Substitutions in a nanobody directed at an anti-sigma factor antagonist

The starting design was a 122-residue nanobody, modelled against a largely helical face of an anti-sigma factor antagonist from Bacteroidota, possibly a single domain of that protein. A structure prediction model supplied all structures and binding outcomes described here; none was measured.

Target: MDVEKENFSDVMVLTLVAKDANLSRSDIFKEYVFEEIESGESNIVISFENVEYLDSSFLGALVAILKKLTPIGGKLVLVELNNDIQNLFELTRLDKIFIIRNSVDSAYIEFKK

Starting nanobody: EVQLQASGGGLVQAGGSLRLSCAASGSDFFVYSMAWYRQSPGKERELVAKSGRFGIDYADSVKGRFTISNDAAKNTVDLQMNSLKPEDTAVYYCNAEVVIMEGGGLFFADVWGQGTQVTVSS

This is the structural model for those sequences.
């Protein structure tokens, strides 16, 4: 999964480059993020600004990332979901377990708490 | 499959304390909420305390006396019960709300432990 990585203060921002977040890309992305977590990153934003479609395998990758962060006190915030994707999270009840914000700037507030 | 194992409970005099503990185990799951419920004879099971992703809730009858705490690394939840009253006598059940990552899908489930008796003598 092609991603663009940026540091914003003590937060790693990962912007998904592809329009499709699907099965063929989900494991690669998960392993990339796992390596970043193991190297010391614990405050992560994932931006969906370019993403138009995602499937259940990518949702599984996101849950796995959250599961890896939670024991070390890390935080994951998802930002810039389009309306269809935001509706998918609500329909699948994943809005109950993920922190979703409109922008990277608004996500930054979650890490100051 | 996710299983909950609870421990603690017993007989205590009014004014005393007990600590209940519950651990979730299994493969490929994520716990997003753990809670304690209780059930007295002839009554429906009621929420005592809940520790979720976004906060902690207590039943009004236990606020200030009971404290819920969890350890996300161990998938455990404890209930410290202080200033116990005879009205706290019940079977206490732990509950977990989980996402199971199985067969390429995500499944939401409620998992319940076996109850543990708490008896508070007057």
């Amino acid at each position: 999964m092609d991603v663009e990585k940026e540091n914003f203060s003590d937060v790693m921002v990962l912007t998904l480059v592809a329009k499709d977040a699907n099965l063929s890309r989900s494991d690669i992305f998960k392993e990339y993020v796992f390596e970043e977590i193991e190297s010391g990153e614990s405050n992560i934003v994932i931006s969906f600004e370019n993403v138009e479609y995602l499937d259940s395998s990518f949702l599984g990758a996101l849950v796995a990332i959250l599961k890896k962060l939670t024991p070390i006190g890390g935080k994951l915030v998802l930002v810039e979901l389009n309306n269809d994707i935001q509706n998918l999270f609500e329909l699948t009840r994943l809005d109950k377990i993920f922190i979703i914000r409109n922008s990277v700037d608004s996500a930054y507030i979650e890490f100051k708490k | 499959e996710v299983q909950l194992q609870a421990s603690g409970g017993g007989l205590v005099q009014a004014g005393g304390s007990l600590r209940l503990s519950c651990a979730a185990s299994g493969s490929d799951f994520f716990v997003y909420s753990m809670a304690w419920y209780r059930q007295s004879p002839g009554k429906e099971r009621e929420l005592v305390a809940k520790s979720g992703r976004f906060g902690i809730d207590y039943a009004d009858s236990v606020k200030g006396r009971f404290t819920i705490s969890n350890d996300a690394a161990k998938n455990t939840v404890d209930l410290q019960m202080n200033s116990l009253k005879p009205e706290d006598t019940a079977v206490y059940y732990c509950n977990a709300e989980v996402v199971i990552m199985e067969g390429g899908g995500l499944f939401f489930a409620d998992v319940w432990g076996q109850g543990t008796q708490v008896t508070v003598s007057s």

Residues were numbered sequentially along each chain, without an antibody scheme. In CDR1, Phe30 lay against target Leu66, Lys67 and Ile97, Tyr32 also met Ile97, and the Phe29 backbone hydrogen-bonded to Lys67. In CDR2, Arg53 rested on target Leu66 and Ile97, hydrogen-bonding to the latter's backbone, while Phe54 leaned on target Lys96. In CDR3, Met101 touched target Val63, Leu106 covered target Leu59, Gly60, Val63 and Leu94, and Phe108 met target Arg93 and Leu94. Framework Ala73 touched target Pro71.

Every substitution was in the nanobody. Each mutant was made from, and compared with, the reference: the best design so far, initially the starting one.

1. Introduced into the reference, p.Tyr32Ile, p.Phe54Tyr, p.Val99Glu and p.Gly104Leu produced a large predicted loss in binding. No reliable pose emerged. Tyr32 and Val99 had both bordered target Ile97, so removing a ring and adding a charge beside that hydrophobic residue may have been costly.

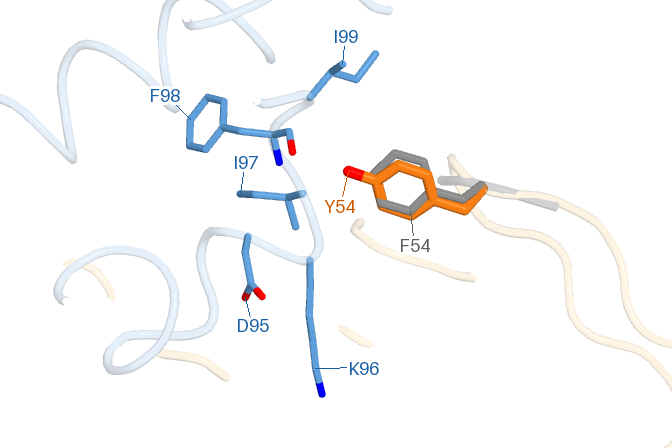
p.Phe54Tyr overlaid on the reference pose near target Lys96 and Ile97, with the old side chain gray, the new one orange and target residues blue. Here and below, any dashes link polar atoms that lie close in one sampled model; the description keeps to bonds found in a majority of the models.

2. Together, p.Met101Lys and p.Phe108Gly were likely to be strongly detrimental to binding. The model could not place this mutant with confidence. Lysine brought a charge where methionine had met target Val63, and glycine left nothing to cover target Arg93 and Leu94.

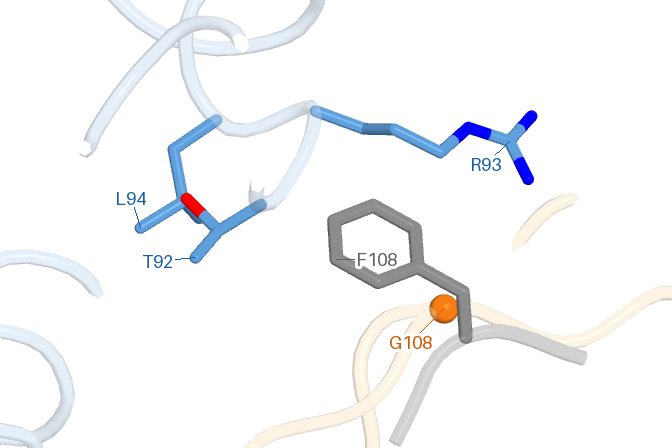
p.Phe108Gly overlaid on the reference pose beside target Arg93 and Leu94.

3. For the mutant carrying p.Asp28Tyr, p.Phe30Glu, p.Tyr32Gln and p.Leu106Asn, predicted affinity declined sharply. Its position on the target was uncertain. Polar side chains replaced Phe30, Tyr32 and Leu106, probably a poor match for the leucines, valine and isoleucine of the target surface.

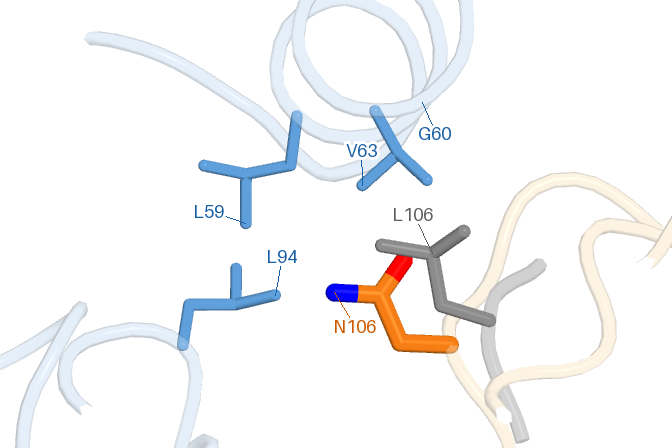
p.Leu106Asn overlaid on the reference pose near target Leu59, Val63 and Leu94.

4. Introducing p.Tyr32Glu, p.Arg53Ala, p.Leu106Gly and p.Phe108Met caused a large loss in computed binding. No dependable complex formed. Alanine and glycine withdrew side chains from target Leu66 and Leu59, respectively, and glutamate put a charge near target Ile97; any of these could have contributed.

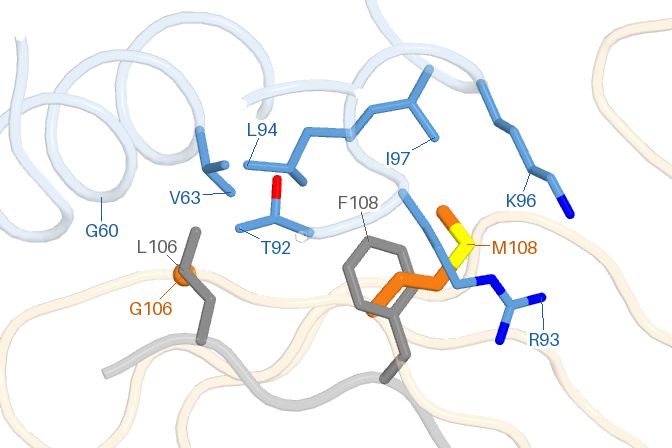
p.Phe108Met and p.Leu106Gly with target Val63, Arg93 and Leu94.

5. The set p.Phe29Tyr, p.Tyr32Trp, p.Phe54Leu and p.Leu106Thr was likely to be detrimental to binding. Trp32 reached target Leu66 as well as Ile97, and binder Asp110 gained a salt bridge to target Arg93, but positions 29 and 54 lost their steady contacts. Thr106 kept target Leu59 and hydrogen-bonded to the target Ser56 backbone while releasing Gly60, Val63 and Leu94. The new interactions apparently did not repay those lost.

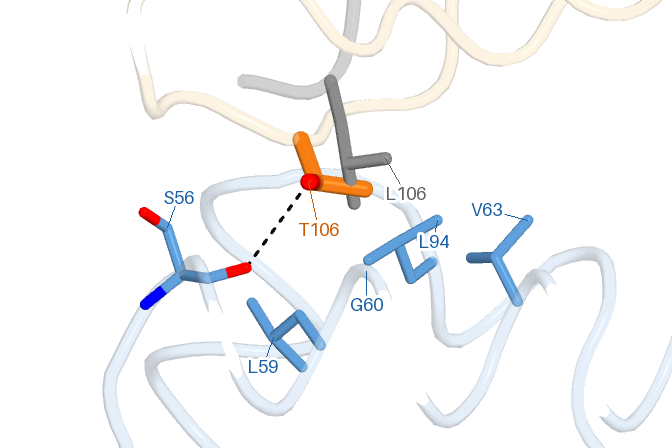
p.Leu106Thr with target Ser56, Leu59, Val63 and Leu94.

6. For the p.Asp28Glu and p.Phe30Thr mutant, modelled affinity fell steeply. No trustworthy pose remained. Asp28 had only grazed target Lys67 and its charge was conserved, so suspicion fell on threonine, too short to span target Leu66, Lys67 and Ile97 as the ring had.

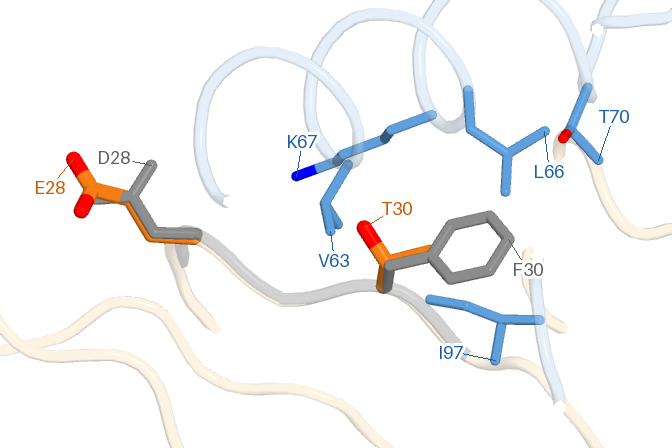
p.Phe30Thr and p.Asp28Glu overlaid on the reference pose near target Leu66, Lys67 and Ile97.

7. Placed in the reference, p.Phe29Leu, p.Phe30Ser, p.Tyr32Arg and p.Leu106Met produced a large predicted loss in binding. The docking was unresolved. Methionine preserved the hydrophobic character of position 106, making the loss of the CDR1 rings around target Leu66 and Ile97 the likelier cause.

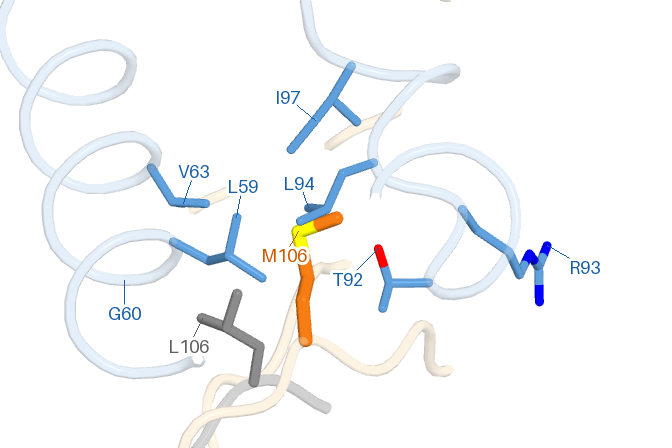
p.Leu106Met overlaid on the reference pose near target Leu59, Val63 and Leu94.

8. The pair p.Phe30Trp and p.Phe54Tyr was expected to be highly detrimental to binding. Although both positions stayed aromatic, the model found no convincing pose. Tryptophan may have been too bulky between target Leu66 and Lys67, though the hydroxyl added near target Lys96 could not be excluded.

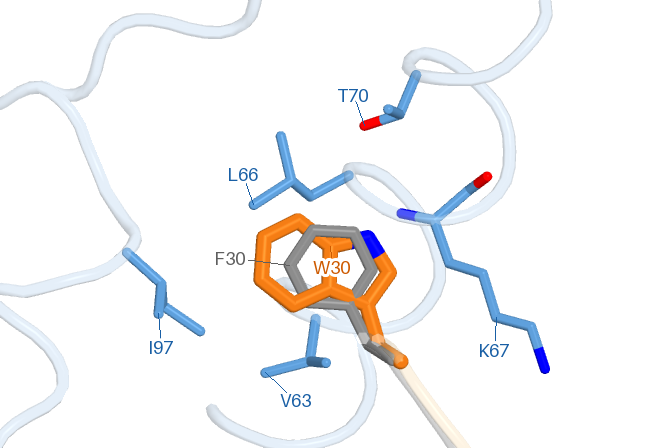
p.Phe30Trp overlaid on the reference pose beside target Leu66, Lys67 and Ile97.

9. With p.Phe29Trp, p.Phe30Val, p.Arg53Lys and p.Phe108Tyr, predicted affinity declined greatly. The mutant had no well-defined placement. Valine lacked the reach of Phe30, and lysine may not have reproduced arginine's hydrogen bond to the target Ile97 backbone.

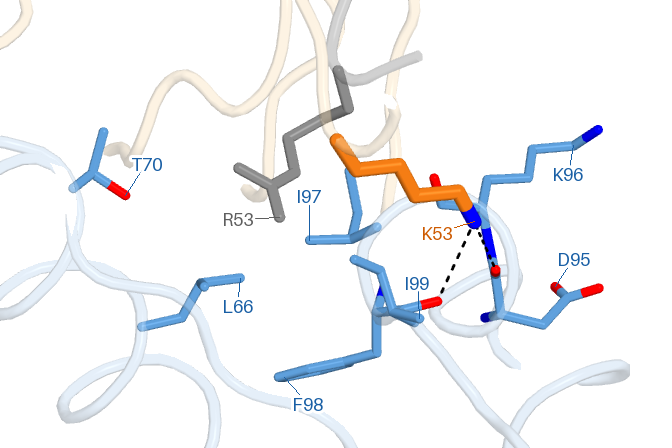
p.Arg53Lys with target Leu66 and Ile97.

10. Introduced into the reference, p.Ser33Glu, p.Glu97Lys, p.Val99Ile and p.Phe108Tyr produced essentially no net change in predicted binding. Binder positions 33 and 97 made no steady target contact before or after. Ile99 settled against target Ile97, which valine had only brushed, and the Gly104 backbone bonded to target Ser56. Tyr108 kept target Arg93 and hydrogen-bonded to the target Thr92 backbone but left Leu94. Gains and losses may have cancelled, and the reference stayed unchanged.

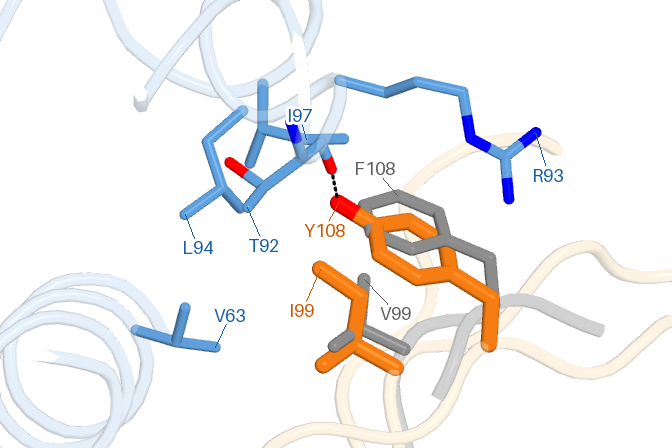
p.Phe108Tyr and p.Val99Ile with target Thr92, Arg93, Leu94 and Ile97.

11. The pair p.Val99Ile and p.Leu106Ile was likely to be beneficial for binding. Larger by a methylene group, Ile99 reached target Val63 and Ile97, whereas Ile106 retained only target Leu94. Met101 gained target Ala64 and Phe108 gained target Ile97, while Phe54 slipped from target Lys96. Hydrophobic packing seemed better distributed along CDR3, although neither substitution was tested alone. This mutant became the reference.

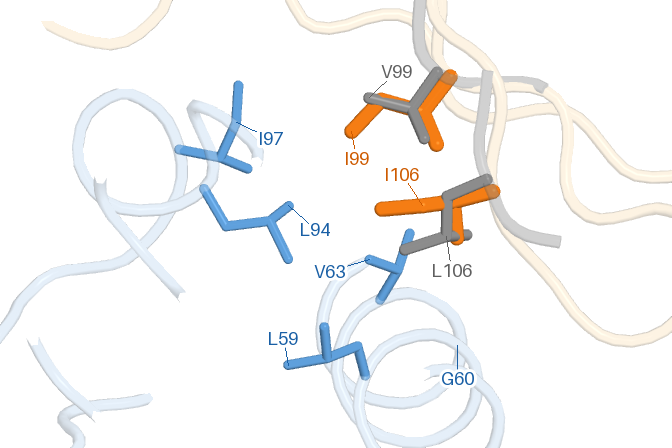
p.Leu106Ile and p.Val99Ile with target Val63, Leu94 and Ile97.

12. For the p.Phe30Asn and p.Tyr32His mutant, computed affinity dropped sharply. No secure pose was found. In the new reference, Phe30 lay on target Val63, Leu66 and Lys67, and Tyr32 on target Ile97; smaller, more polar replacements probably covered this patch poorly.

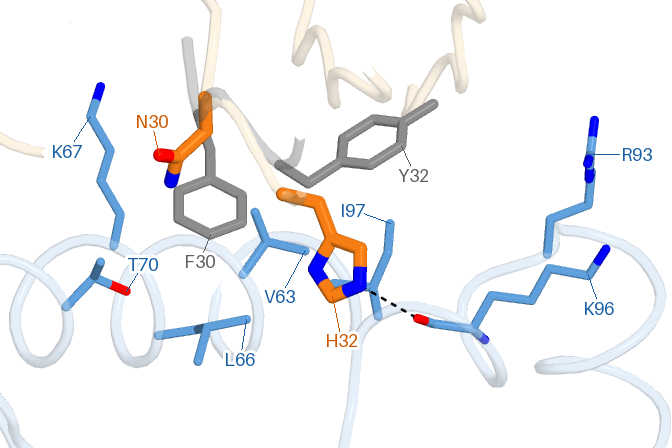
p.Phe30Asn and p.Tyr32His with target Val63, Leu66, Lys67 and Ile97.

13. Added to the reference, p.Val31Pro, p.Ser33Glu, p.Arg53Leu and p.Phe108Tyr produced a large predicted gain in binding. Leu53 gave up arginine's hydrogen bond and its contact with target Leu66, keeping a nonpolar contact with target Ile97. Tyr108 left that isoleucine, stayed on target Arg93 and hydrogen-bonded to the target Thr92 backbone. Binder Ala72 gained target Pro71, and Gly104 formed a backbone-to-backbone hydrogen bond with target Ser57. Pro31 and Glu33 had no steady target contacts, though proline may have stiffened CDR1. Since Glu33 and Tyr108 had also appeared in the neutral mutant 10, the gain was best assigned to the combination, which became the reference.

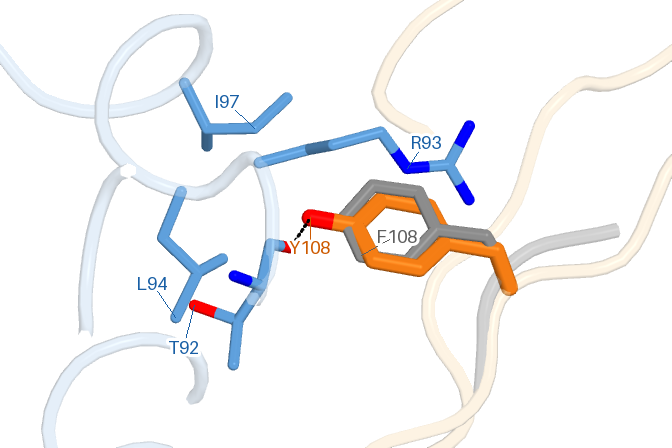
p.Phe108Tyr with target Thr92, Arg93 and Ile97.

14. Together, p.Ile100Val and p.Gly105Arg were likely to be detrimental to binding. The contacts offered no explanation: position 100 still lacked a steady target partner, and position 105 still only skimmed target Ser56. Losing glycine's flexibility may have strained the loop.

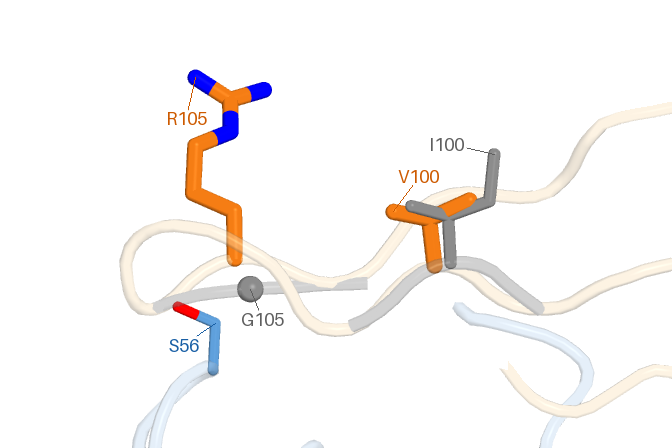
p.Gly105Arg and p.Ile100Val with target Ser56.

15. For the p.Leu53Trp and p.Met101Asp mutant, predicted affinity declined steeply. The model settled on no reliable arrangement. Aspartate placed a charge where methionine had covered target Val63 and Ala64, and tryptophan may have crowded target Ile97.

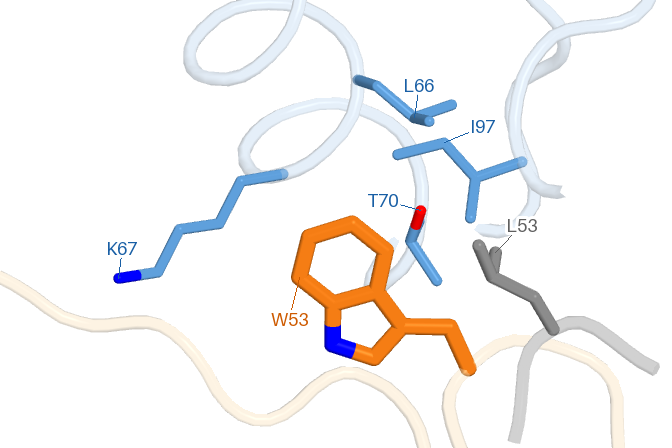
p.Leu53Trp with target Leu66 and Ile97.

16. Introduced into the reference, p.Leu53Arg, p.Glu97Lys, p.Ile106Leu and p.Tyr108Phe produced a large loss in modelled binding. Arg53 recovered its original contacts, Leu106 moved from target Leu94 to Leu59, Gly60 and Val63, and binder Lys97 found no steady partner. However, the hydrogen bonds to target Thr92 and Ser57 disappeared, as did the contact of Met101 with target Ala64. These may have mattered more than the contacts regained.

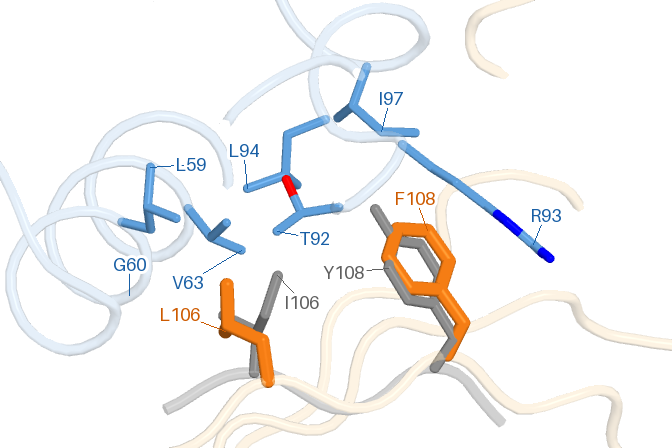
p.Ile106Leu and p.Tyr108Phe with target Leu59, Val63, Thr92 and Arg93.

17. The set p.Phe29Tyr, p.Tyr32Trp, p.Phe54Tyr and p.Tyr108Phe was likely to be strongly detrimental to binding. The nanobody adopted a different pose. Tyr29 lost the bond to target Lys67, Trp32 moved to target Val63, and Phe108 shifted to target Val63, Leu66 and Lys67. Tyr54 hydrogen-bonded to target Lys30 and lay against target Gly60 and Ala61. Keeping every position aromatic thus did not preserve the fit.

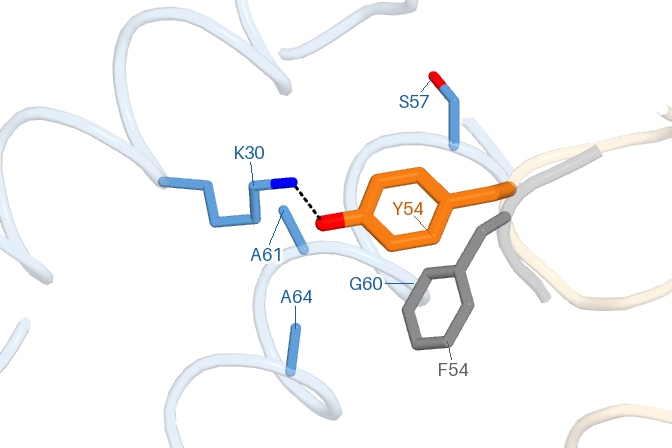
p.Phe54Tyr near target Lys30, Gly60 and Ala61, with the reference overlaid on the new pose.

18. With p.Phe30Met, p.Tyr32Asp, p.Leu53Asp and p.Tyr108Thr, computed affinity fell heavily. No credible pose was obtained. The aspartates brought charge beside target Ile97, methionine removed the ring on target Leu66, and threonine was probably too short to reach the target Thr92 backbone.

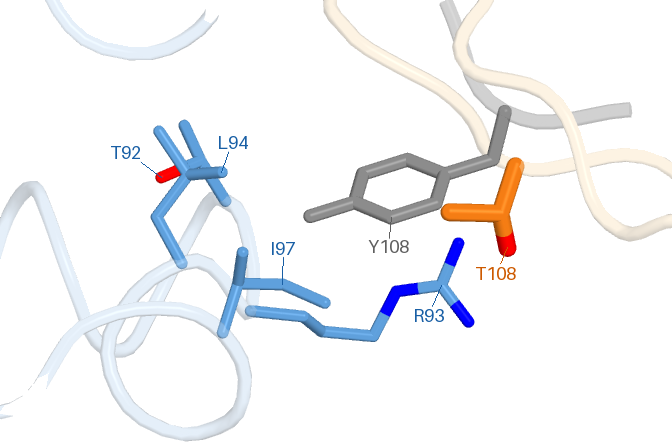
p.Tyr108Thr overlaid on the reference pose near target Thr92 and Arg93.

The best design overall was mutant 13, carrying p.Val31Pro, p.Ser33Glu, p.Arg53Leu, p.Val99Ile, p.Leu106Ile and p.Phe108Tyr. It was predicted to bind far better than the starting design, through a confidently modelled interface.

Final nanobody: EVQLQASGGGLVQAGGSLRLSCAASGSDFFPYEMAWYRQSPGKERELVAKSGLFGIDYADSVKGRFTISNDAAKNTVDLQMNSLKPEDTAVYYCNAEVIIMEGGGIFYADVWGQGTQVTVSS

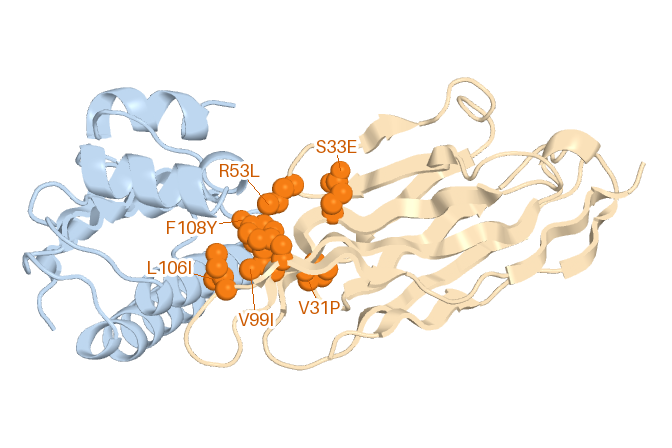
The final complex, with the target pale blue, the nanobody pale orange and side chains differing from the start shown as orange spheres.

The predictions favored close hydrophobic cover of target Val63, Ala64, Leu66, Leu94 and Ile97. The nanobody supplied this with aromatic Phe30 and Tyr32 and aliphatic Leu53, Ile99, Met101 and Ile106. Around that patch, the favored design had hydrogen bonds from the Phe29 backbone to target Lys67, from the Gly104 backbone to target Ser56 and Ser57, and from Tyr108 to the target Thr92 backbone, with small framework alanines 72 and 73 against target Pro71.

The predictions argued against any replacement tried for Phe30 or Tyr32, charge at binder positions 99 and 101, small or polar residues at 106, and loss of the ring at 108. Because substitutions always came in groups, these preferences were inferences from combinations. They pointed to nonpolar side chains of closely matched size at the center, with hydrogen bonds at the rim.